The target is a transcriptional regulator from Actinomycetes, possibly just one domain of the protein. The binding site runs along a helix, through the loop that follows and into another short helical stretch. The binder is a nanobody, numbered sequentially along its chain.

Target sequence: MNTYTARATREENWWTITVDEVPGLFTQAKRLDQIPSMVRDALTLFPEVETNPDQAQINVIPDPTYADKAAMVIKLQHASQAAQEKATAAAHATAKDFYHSGLTYRDIGKLLEVSFQHAQKLASTS

Starting nanobody: QVQLVESGGGLVQAGGSLRLSCAASGSTGSVTRSGWYRQAPGKERELVAAISRLGITRYADSVKGRFTISRDNAKNTVYLQMNSLKPEDTAVYYCNFRFRYRSSGTITFEDYWGKGTPVTVSS

The predicted pose of the binder on its target:
Amino acid sequence: MNTYTARATREENWWTITVDEVPGLFTQAKRLDQIPSMVRDALTLFPEVETNPDQAQINVIPDPTYADKAAMVIKLQHASQAAQEKATAAAHATAKDFYHSGLTYRDIGKLLEVSFQHAQKLASTS
Amino acid sequence: QVQLVESGGGLVQAGGSLRLSCAASGSTGSVTRSGWYRQAPGKERELVAAISRLGITRYADSVKGRFTISRDNAKNTVYLQMNSLKPEDTAVYYCNFRFRYRSSGTITFEDYWGKGTPVTVSS
């Protein structure tokens, strides 16, 4: 099974595609998800390189203009999710500590800036 | 039984044009690629031009800008328009079709070749 690196560059309304392992292979697609099928079709023209185009693995790499910015957004979104999970875990642990220290749910809610009902949920077992 | 019929070759002066045609018949498979190869005396057969199922084309560097491959899917026919011909283009030109067959869930591929059509470009 051969793997090919398809680099996609945006030109107007199309992605223009080159393949690192096959110099001279050029194709294009309207959408990124179409790139593997377009590359496999183009590989039929290069039998000296690929005998089984249908089974070729195509690794699509959009140009850095789009890929780097998208990766930064994804990284920030993951960091936000992780921070929220950490805050939720800390809220549970702290509410339980406060309850076992004798605080009322209303005081716990005031301290954690949540409703009385939310404080009760936080201080209860999981 | 697949049959390939080539036409359009012959003798032409440098700078002239020829149009090759090749029709395939008798196949129960679907065409995955078709194209043209050539072989000059004392040389190995080389790709000239090919066209994929989705219409992507490949050309030898020596013919880019001068030759154009096209096809008619309804007739299973591939064409090669050869413009600005040079003596170096002198060769026997062979058409090629590759068919995809599906049988009992298995996919196989078969290549078929024409008999060849001579092209001679005189200076």

Every structure and outcome here is a computed prediction, untested in the lab. Each mutant is compared with the parent, the best design up to that point. Mutations always refer to the nanobody.

## Positions 52 and 98

What happens with S52H/R98F? The pair is expected to reduce affinity sharply, and the mutant has no reliable binding pose. In the parent, CDR2's Ser52 hydrogen-bonds to the target's Asp41 and sits against its Leu45, while CDR3's Arg98 only grazes target Thr51. Histidine may be too bulky for the serine's spot, though the two mutations can't be separated here.

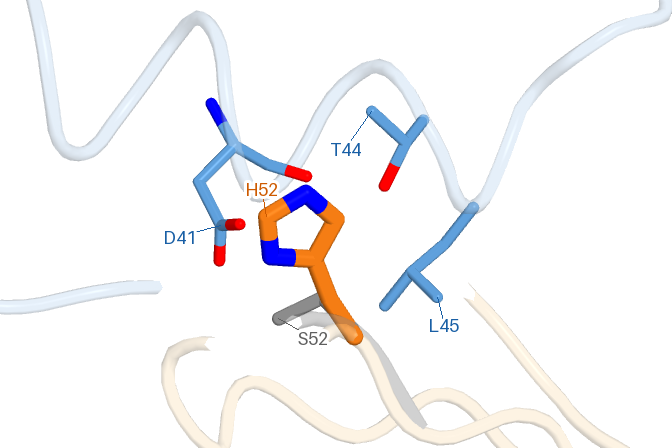
S52H overlaid on the parent's pose near Asp41, Thr44 and Leu45, with the old side chain gray, the new one orange and target residues blue. Here and below, any dashes link polar atoms that lie close in one sampled model; the text follows the consensus of the predictions, so the two can differ.

## Histidine at 53

How does R53H fare in CDR2? It is expected to reduce affinity. Both residues hydrogen-bond to target Asp41 through their backbone, so the contacts don't explain the drop. Losing a positive charge near an acidic surface might.

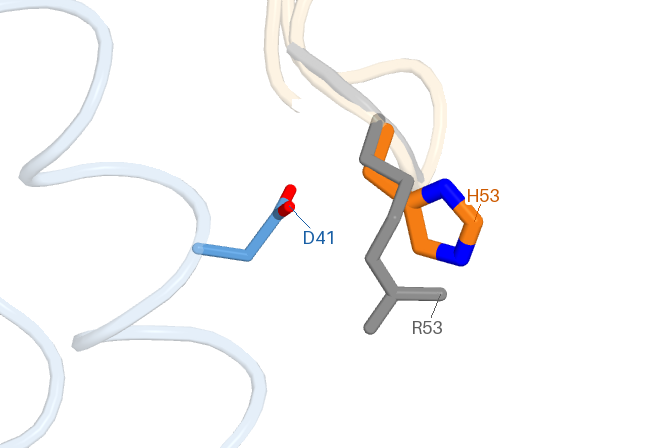
R53H beside target Asp41.

## Asparagine at 109

What does F109N do in CDR3? This mutation is expected to enhance affinity, and the mutant becomes the parent. Old and new side chains both just brush target Asp54, and the nanobody's Ile56 stops packing against Asp41. Neither accounts for the gain, although a small polar amide may suit an aspartate neighbor better than a hydrophobic ring does.

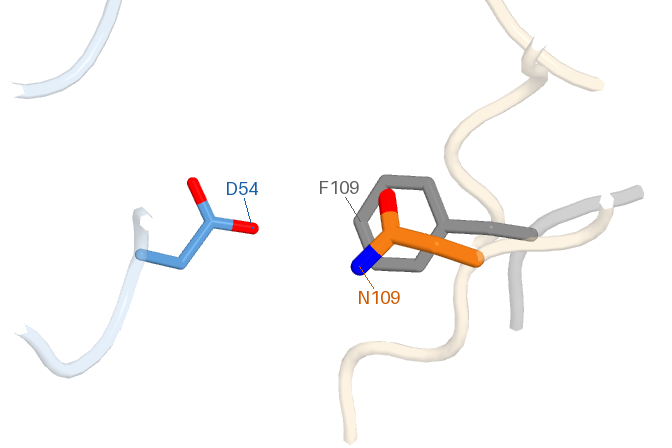
F109N beside target Asp54.

## Positions 54 and 98

What comes of L54E/R98P? Predicted affinity falls. In CDR2, Glu54 keeps leucine's contacts with target Met38 and Asp41, but puts a negative charge beside that aspartate. Pro98 loses the hydrogen bond that Arg98 makes in this parent to the target's Thr51 backbone. Either change could outweigh the contact that the nanobody's Ile56 gains with target Thr27.

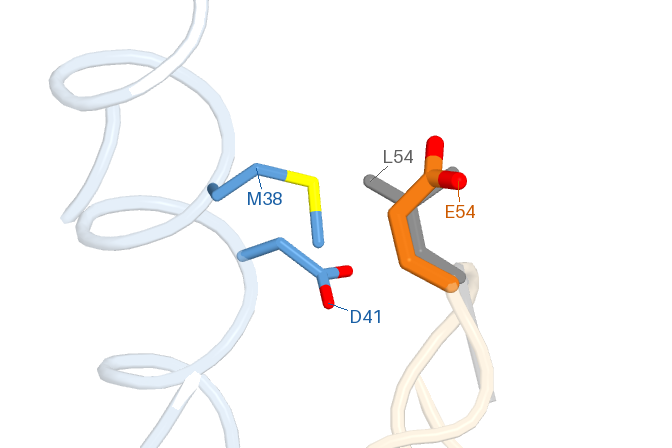
L54E with target Met38 and Asp41.

## Leucine at 56

Does I56L, a swap of isomers in CDR2, matter? It is expected to enhance affinity, so it is carried forward. Leucine rests on target Ala42 and Leu45 just as isoleucine does, and its different branching may fit this hydrophobic patch better. Elsewhere, the nanobody's Asn109 gains a hydrogen bond to target Asp54, which could also contribute.

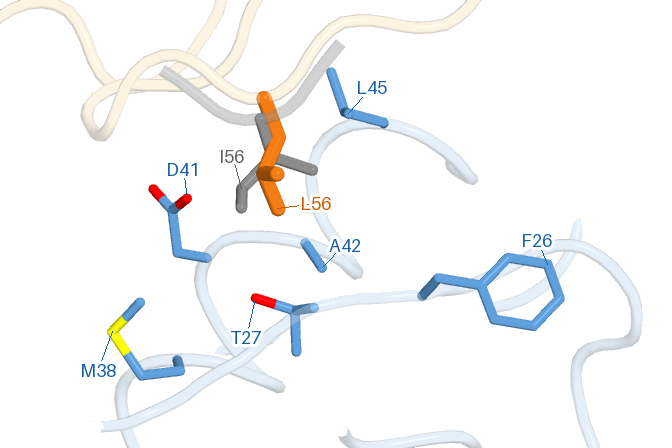
I56L among target Phe26, Thr27, Met38, Asp41, Ala42 and Leu45.

## Positions 56 and 58

What about L56E/R58Y, both in CDR2? A large loss of affinity is predicted, with no trustworthy pose. Glutamate brings a charge to where Leu56 covers target Ala42 and Leu45. Tyrosine replaces an arginine that hydrogen-bonds to the target's Leu45 backbone, lies against Leu45 and Phe46, and forms a salt bridge with Glu48. Both changes plausibly hurt.

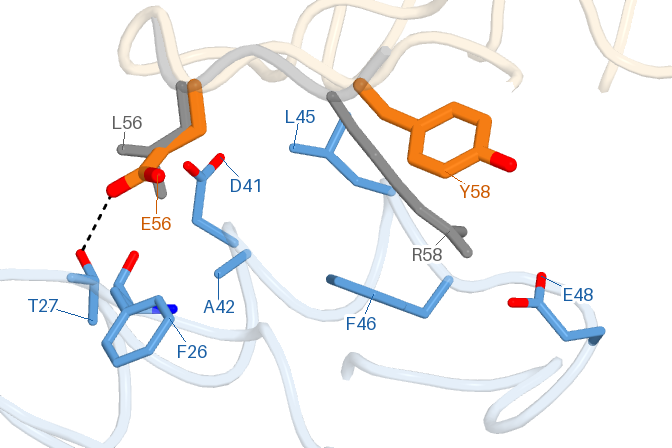
L56E/R58Y near target Ala42, Leu45, Phe46 and Glu48.

## Positions 54 and 102

Where does L54G/R102I lead? It is expected to leave affinity about the same, and the parent stays. Gly54 gives up leucine's packing against target Met38 and Asp41 but retains the backbone hydrogen bond to Asp41. At CDR3 position 102, neither arginine nor isoleucine touches the target consistently.

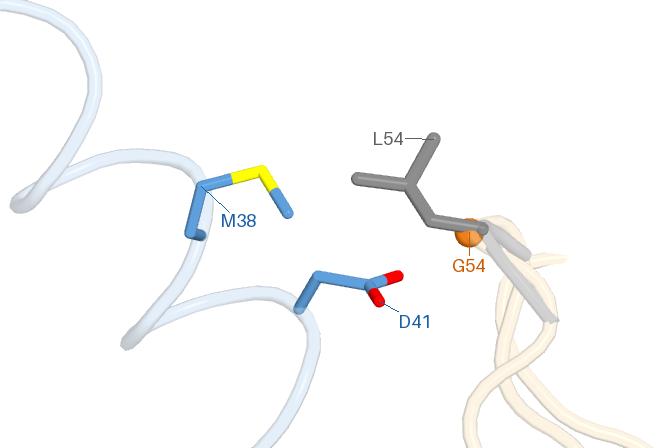
L54G with target Met38 and Asp41.

## Histidine at 58

How does R58H compare with the parent? It is expected to reduce affinity greatly. Histidine still lies against target Leu45 and Phe46, but the hydrogen bond to the Leu45 backbone and the salt bridge to Glu48 are gone. Packing alone seems insufficient here, and histidine is both shorter than arginine and mostly uncharged.

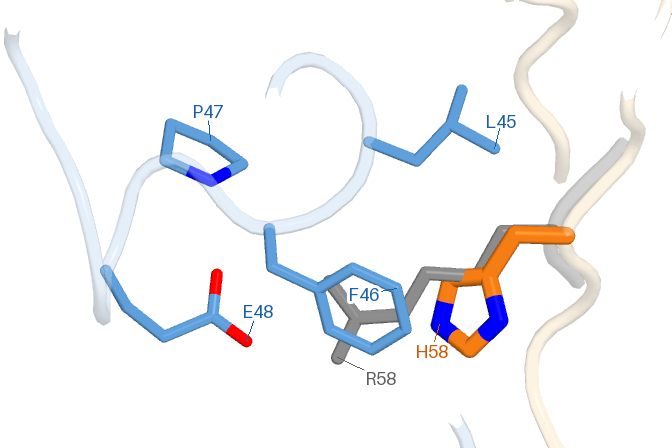
R58H along target Leu45, Phe46, Pro47 and Glu48.

## Glutamine at 58

And R58Q? Modelled affinity again drops steeply. Of arginine's contacts, glutamine keeps only the packing against target Leu45. Over at target Asp54, the nanobody's Arg100 gains a contact while Asn109 loses its hydrogen bond. Taken with histidine, this suggests that position 58 needs arginine's reach and positive charge.

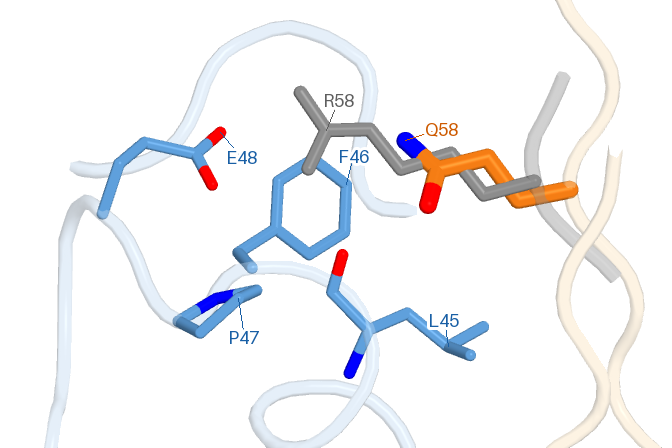
R58Q along target Leu45, Phe46, Pro47 and Glu48.

## Glutamate at 33

What does the charge reversal R33E do in CDR1? It is expected to reduce affinity. Arg33 touches target Thr44 and hydrogen-bonds to its backbone, whereas Glu33 only touches it. A carboxylate cannot donate a hydrogen bond to a backbone carbonyl, and it may also be repelled by this acidic site.

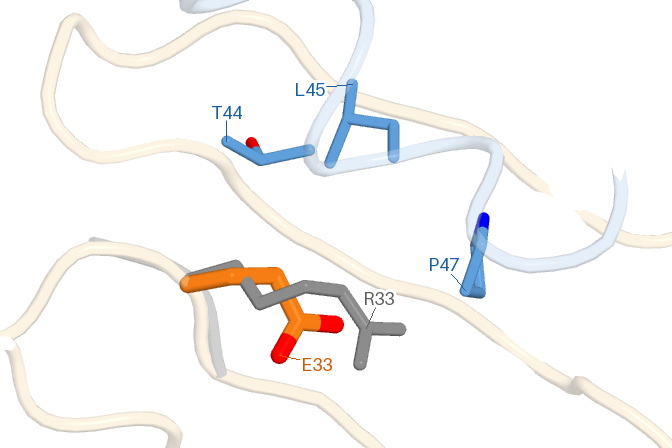
R33E near target Thr44, Leu45 and Pro47.

## Histidine at 107

What is the effect of I107H in CDR3? Little change in affinity is expected, and isoleucine stays. Both side chains only skim target Asp54, so the swap probably has little to gain or lose.

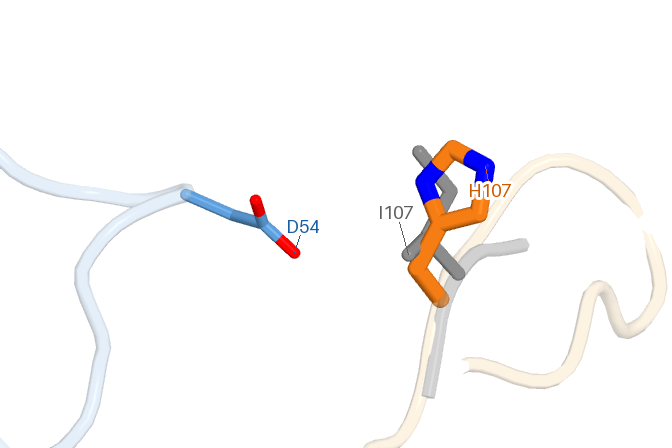
I107H beside target Asp54.

## Positions 32 and 98

How does T32L/R98F turn out? The pair is expected to enhance affinity and gives a new parent. In CDR1, Thr32 hardly reaches target Thr44, while Leu32 hydrogen-bonds to it through its own backbone, perhaps because the loop settles differently. Phe98 trades arginine's bond to the target's Thr51 backbone for packing against Pro53, a natural partner for an aromatic ring.

Neither mutation can take the credit alone. Still, Phe98 is tolerated here, which casts suspicion on S52H in the first mutant, although that had a different parent.

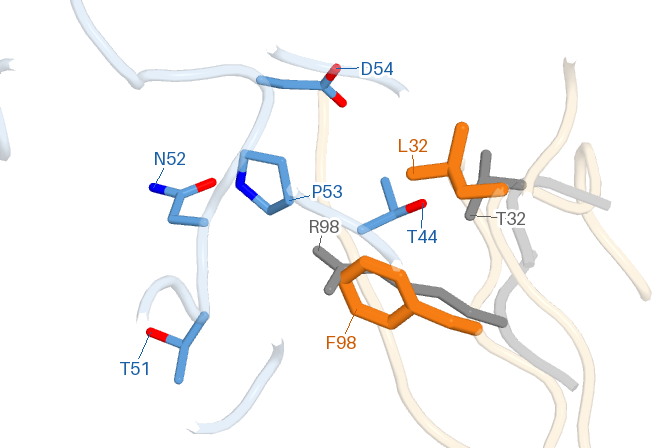
T32L/R98F with target Thr44, Thr51, Asn52, Pro53 and Asp54.

## Positions 33 and 100

What follows from R33Y/R100H? This combination is expected to reduce affinity severely, and no dependable pose emerges. In the parent, Arg33 hydrogen-bonds to the target's Thr44 backbone and lies across Thr44, Leu45 and Pro47, while CDR3's Arg100 forms a salt bridge with target Asp54. Removing two positive charges and their polar contacts is a likely cause, but each one's share is unknown.

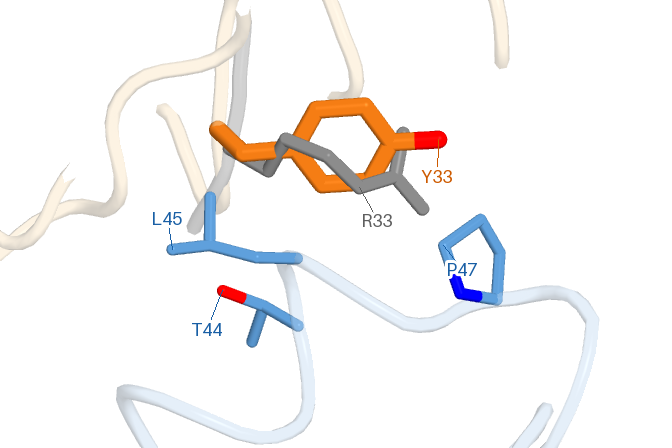
R33Y near target Thr44, Leu45 and Pro47.

## Leucine at 51

Does I51L make a difference in CDR2? Predicted affinity holds about level, so the parent is kept. Either isomer makes only glancing contact with target Leu45, which may be why side-chain shape counts for less than at position 56.

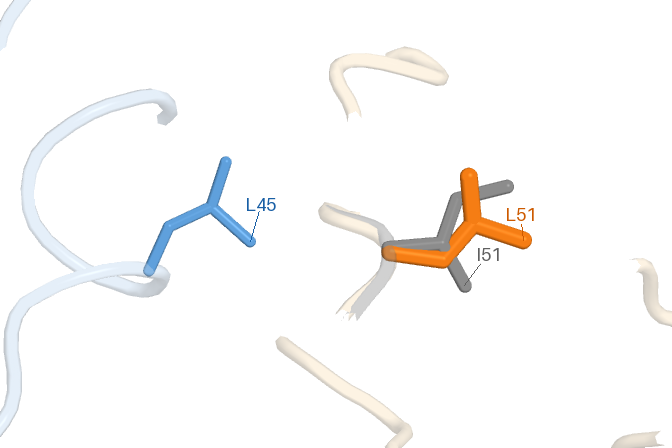
I51L near target Leu45.

## Glycine at 54

What does L54G do by itself? Affinity is expected to stay much the same, and the mutation is not kept. The packing against target Met38 and Asp41 disappears while the backbone hydrogen bond to Asp41 survives. The leucine side chain apparently adds little.

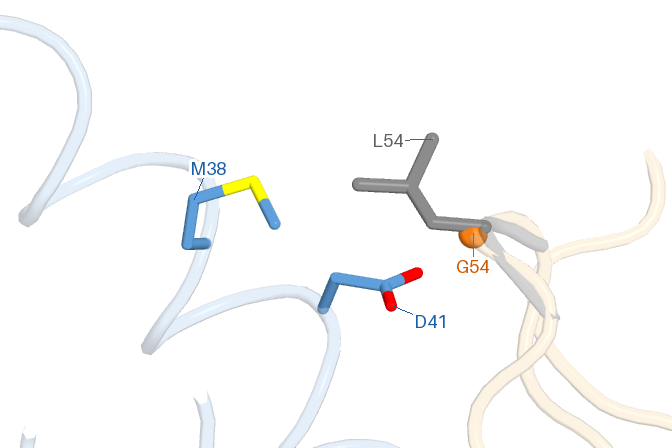
L54G with target Met38 and Asp41.

## Glycine at 50

What about A50G in CDR2? No real shift in affinity is predicted, and alanine remains. With or without its methyl group, this residue is only marginally in contact with target Leu45.

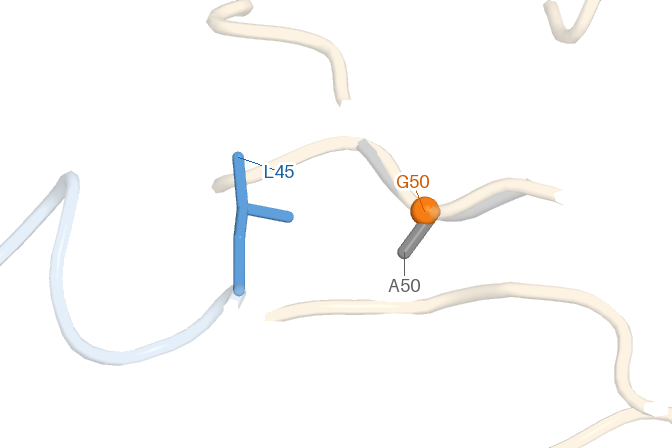
A50G near target Leu45.

## Lysine at 54

How does L54K perform? It is expected to leave affinity essentially unchanged, so leucine stays. Lysine preserves the packing against target Met38 and Asp41 and the backbone bond to Asp41, and adds a hydrogen bond to target Ser37. That extra bond may be worth little because water competes for it.

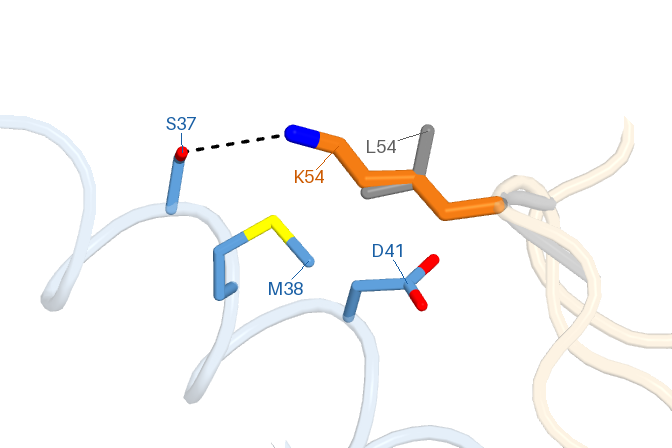
L54K with target Ser37, Met38 and Asp41.

## What this target wants

The best design carries T32L/I56L/R98F/F109N. It has a confidently modelled interface and is expected to have much higher affinity than the starting nanobody.

Final nanobody: QVQLVESGGGLVQAGGSLRLSCAASGSTGSVLRSGWYRQAPGKERELVAAISRLGLTRYADSVKGRFTISRDNAKNTVYLQMNSLKPEDTAVYYCNFFFRYRSSGTITNEDYWGKGTPVTVSS

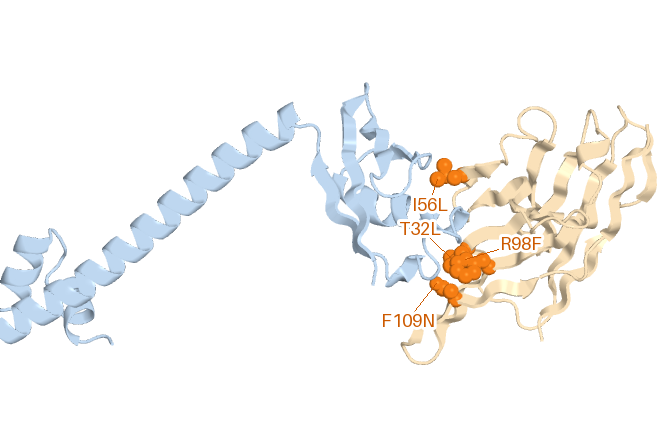
The final complex, with the target pale blue, the nanobody pale orange and side chains that differ from the start as orange spheres.

The predictions favor arginines facing this acidic site. The nanobody's Arg58 has the strongest support, linking the target's Leu45 backbone, Phe46 and Glu48. Arg33 bonds to the target's Thr44 backbone, and Arg53 is preferred over histidine. Arg100 pairs with target Asp54, though it is never mutated alone.

They also favor a CDR2 that hugs the target helix, with a small hydrogen-bonding serine at 52, backbone bonds from 53 and 54 to target Asp41, and a leucine at 56 over target Ala42. In CDR3, polar Asn109 suits target Asp54, and aromatic Phe98 on target Pro53 does well together with CDR1's Leu32.

Nanobody positions 50, 51, 102 and 107 tolerate the substitutions tried, and 54 accepts glycine or lysine. The models argue against replacing the interface arginines at 33, 53 and 58. Less certainly, since the evidence comes from double mutants, they discourage bulk at 52, acidic side chains at 54 or 56, and proline at 98.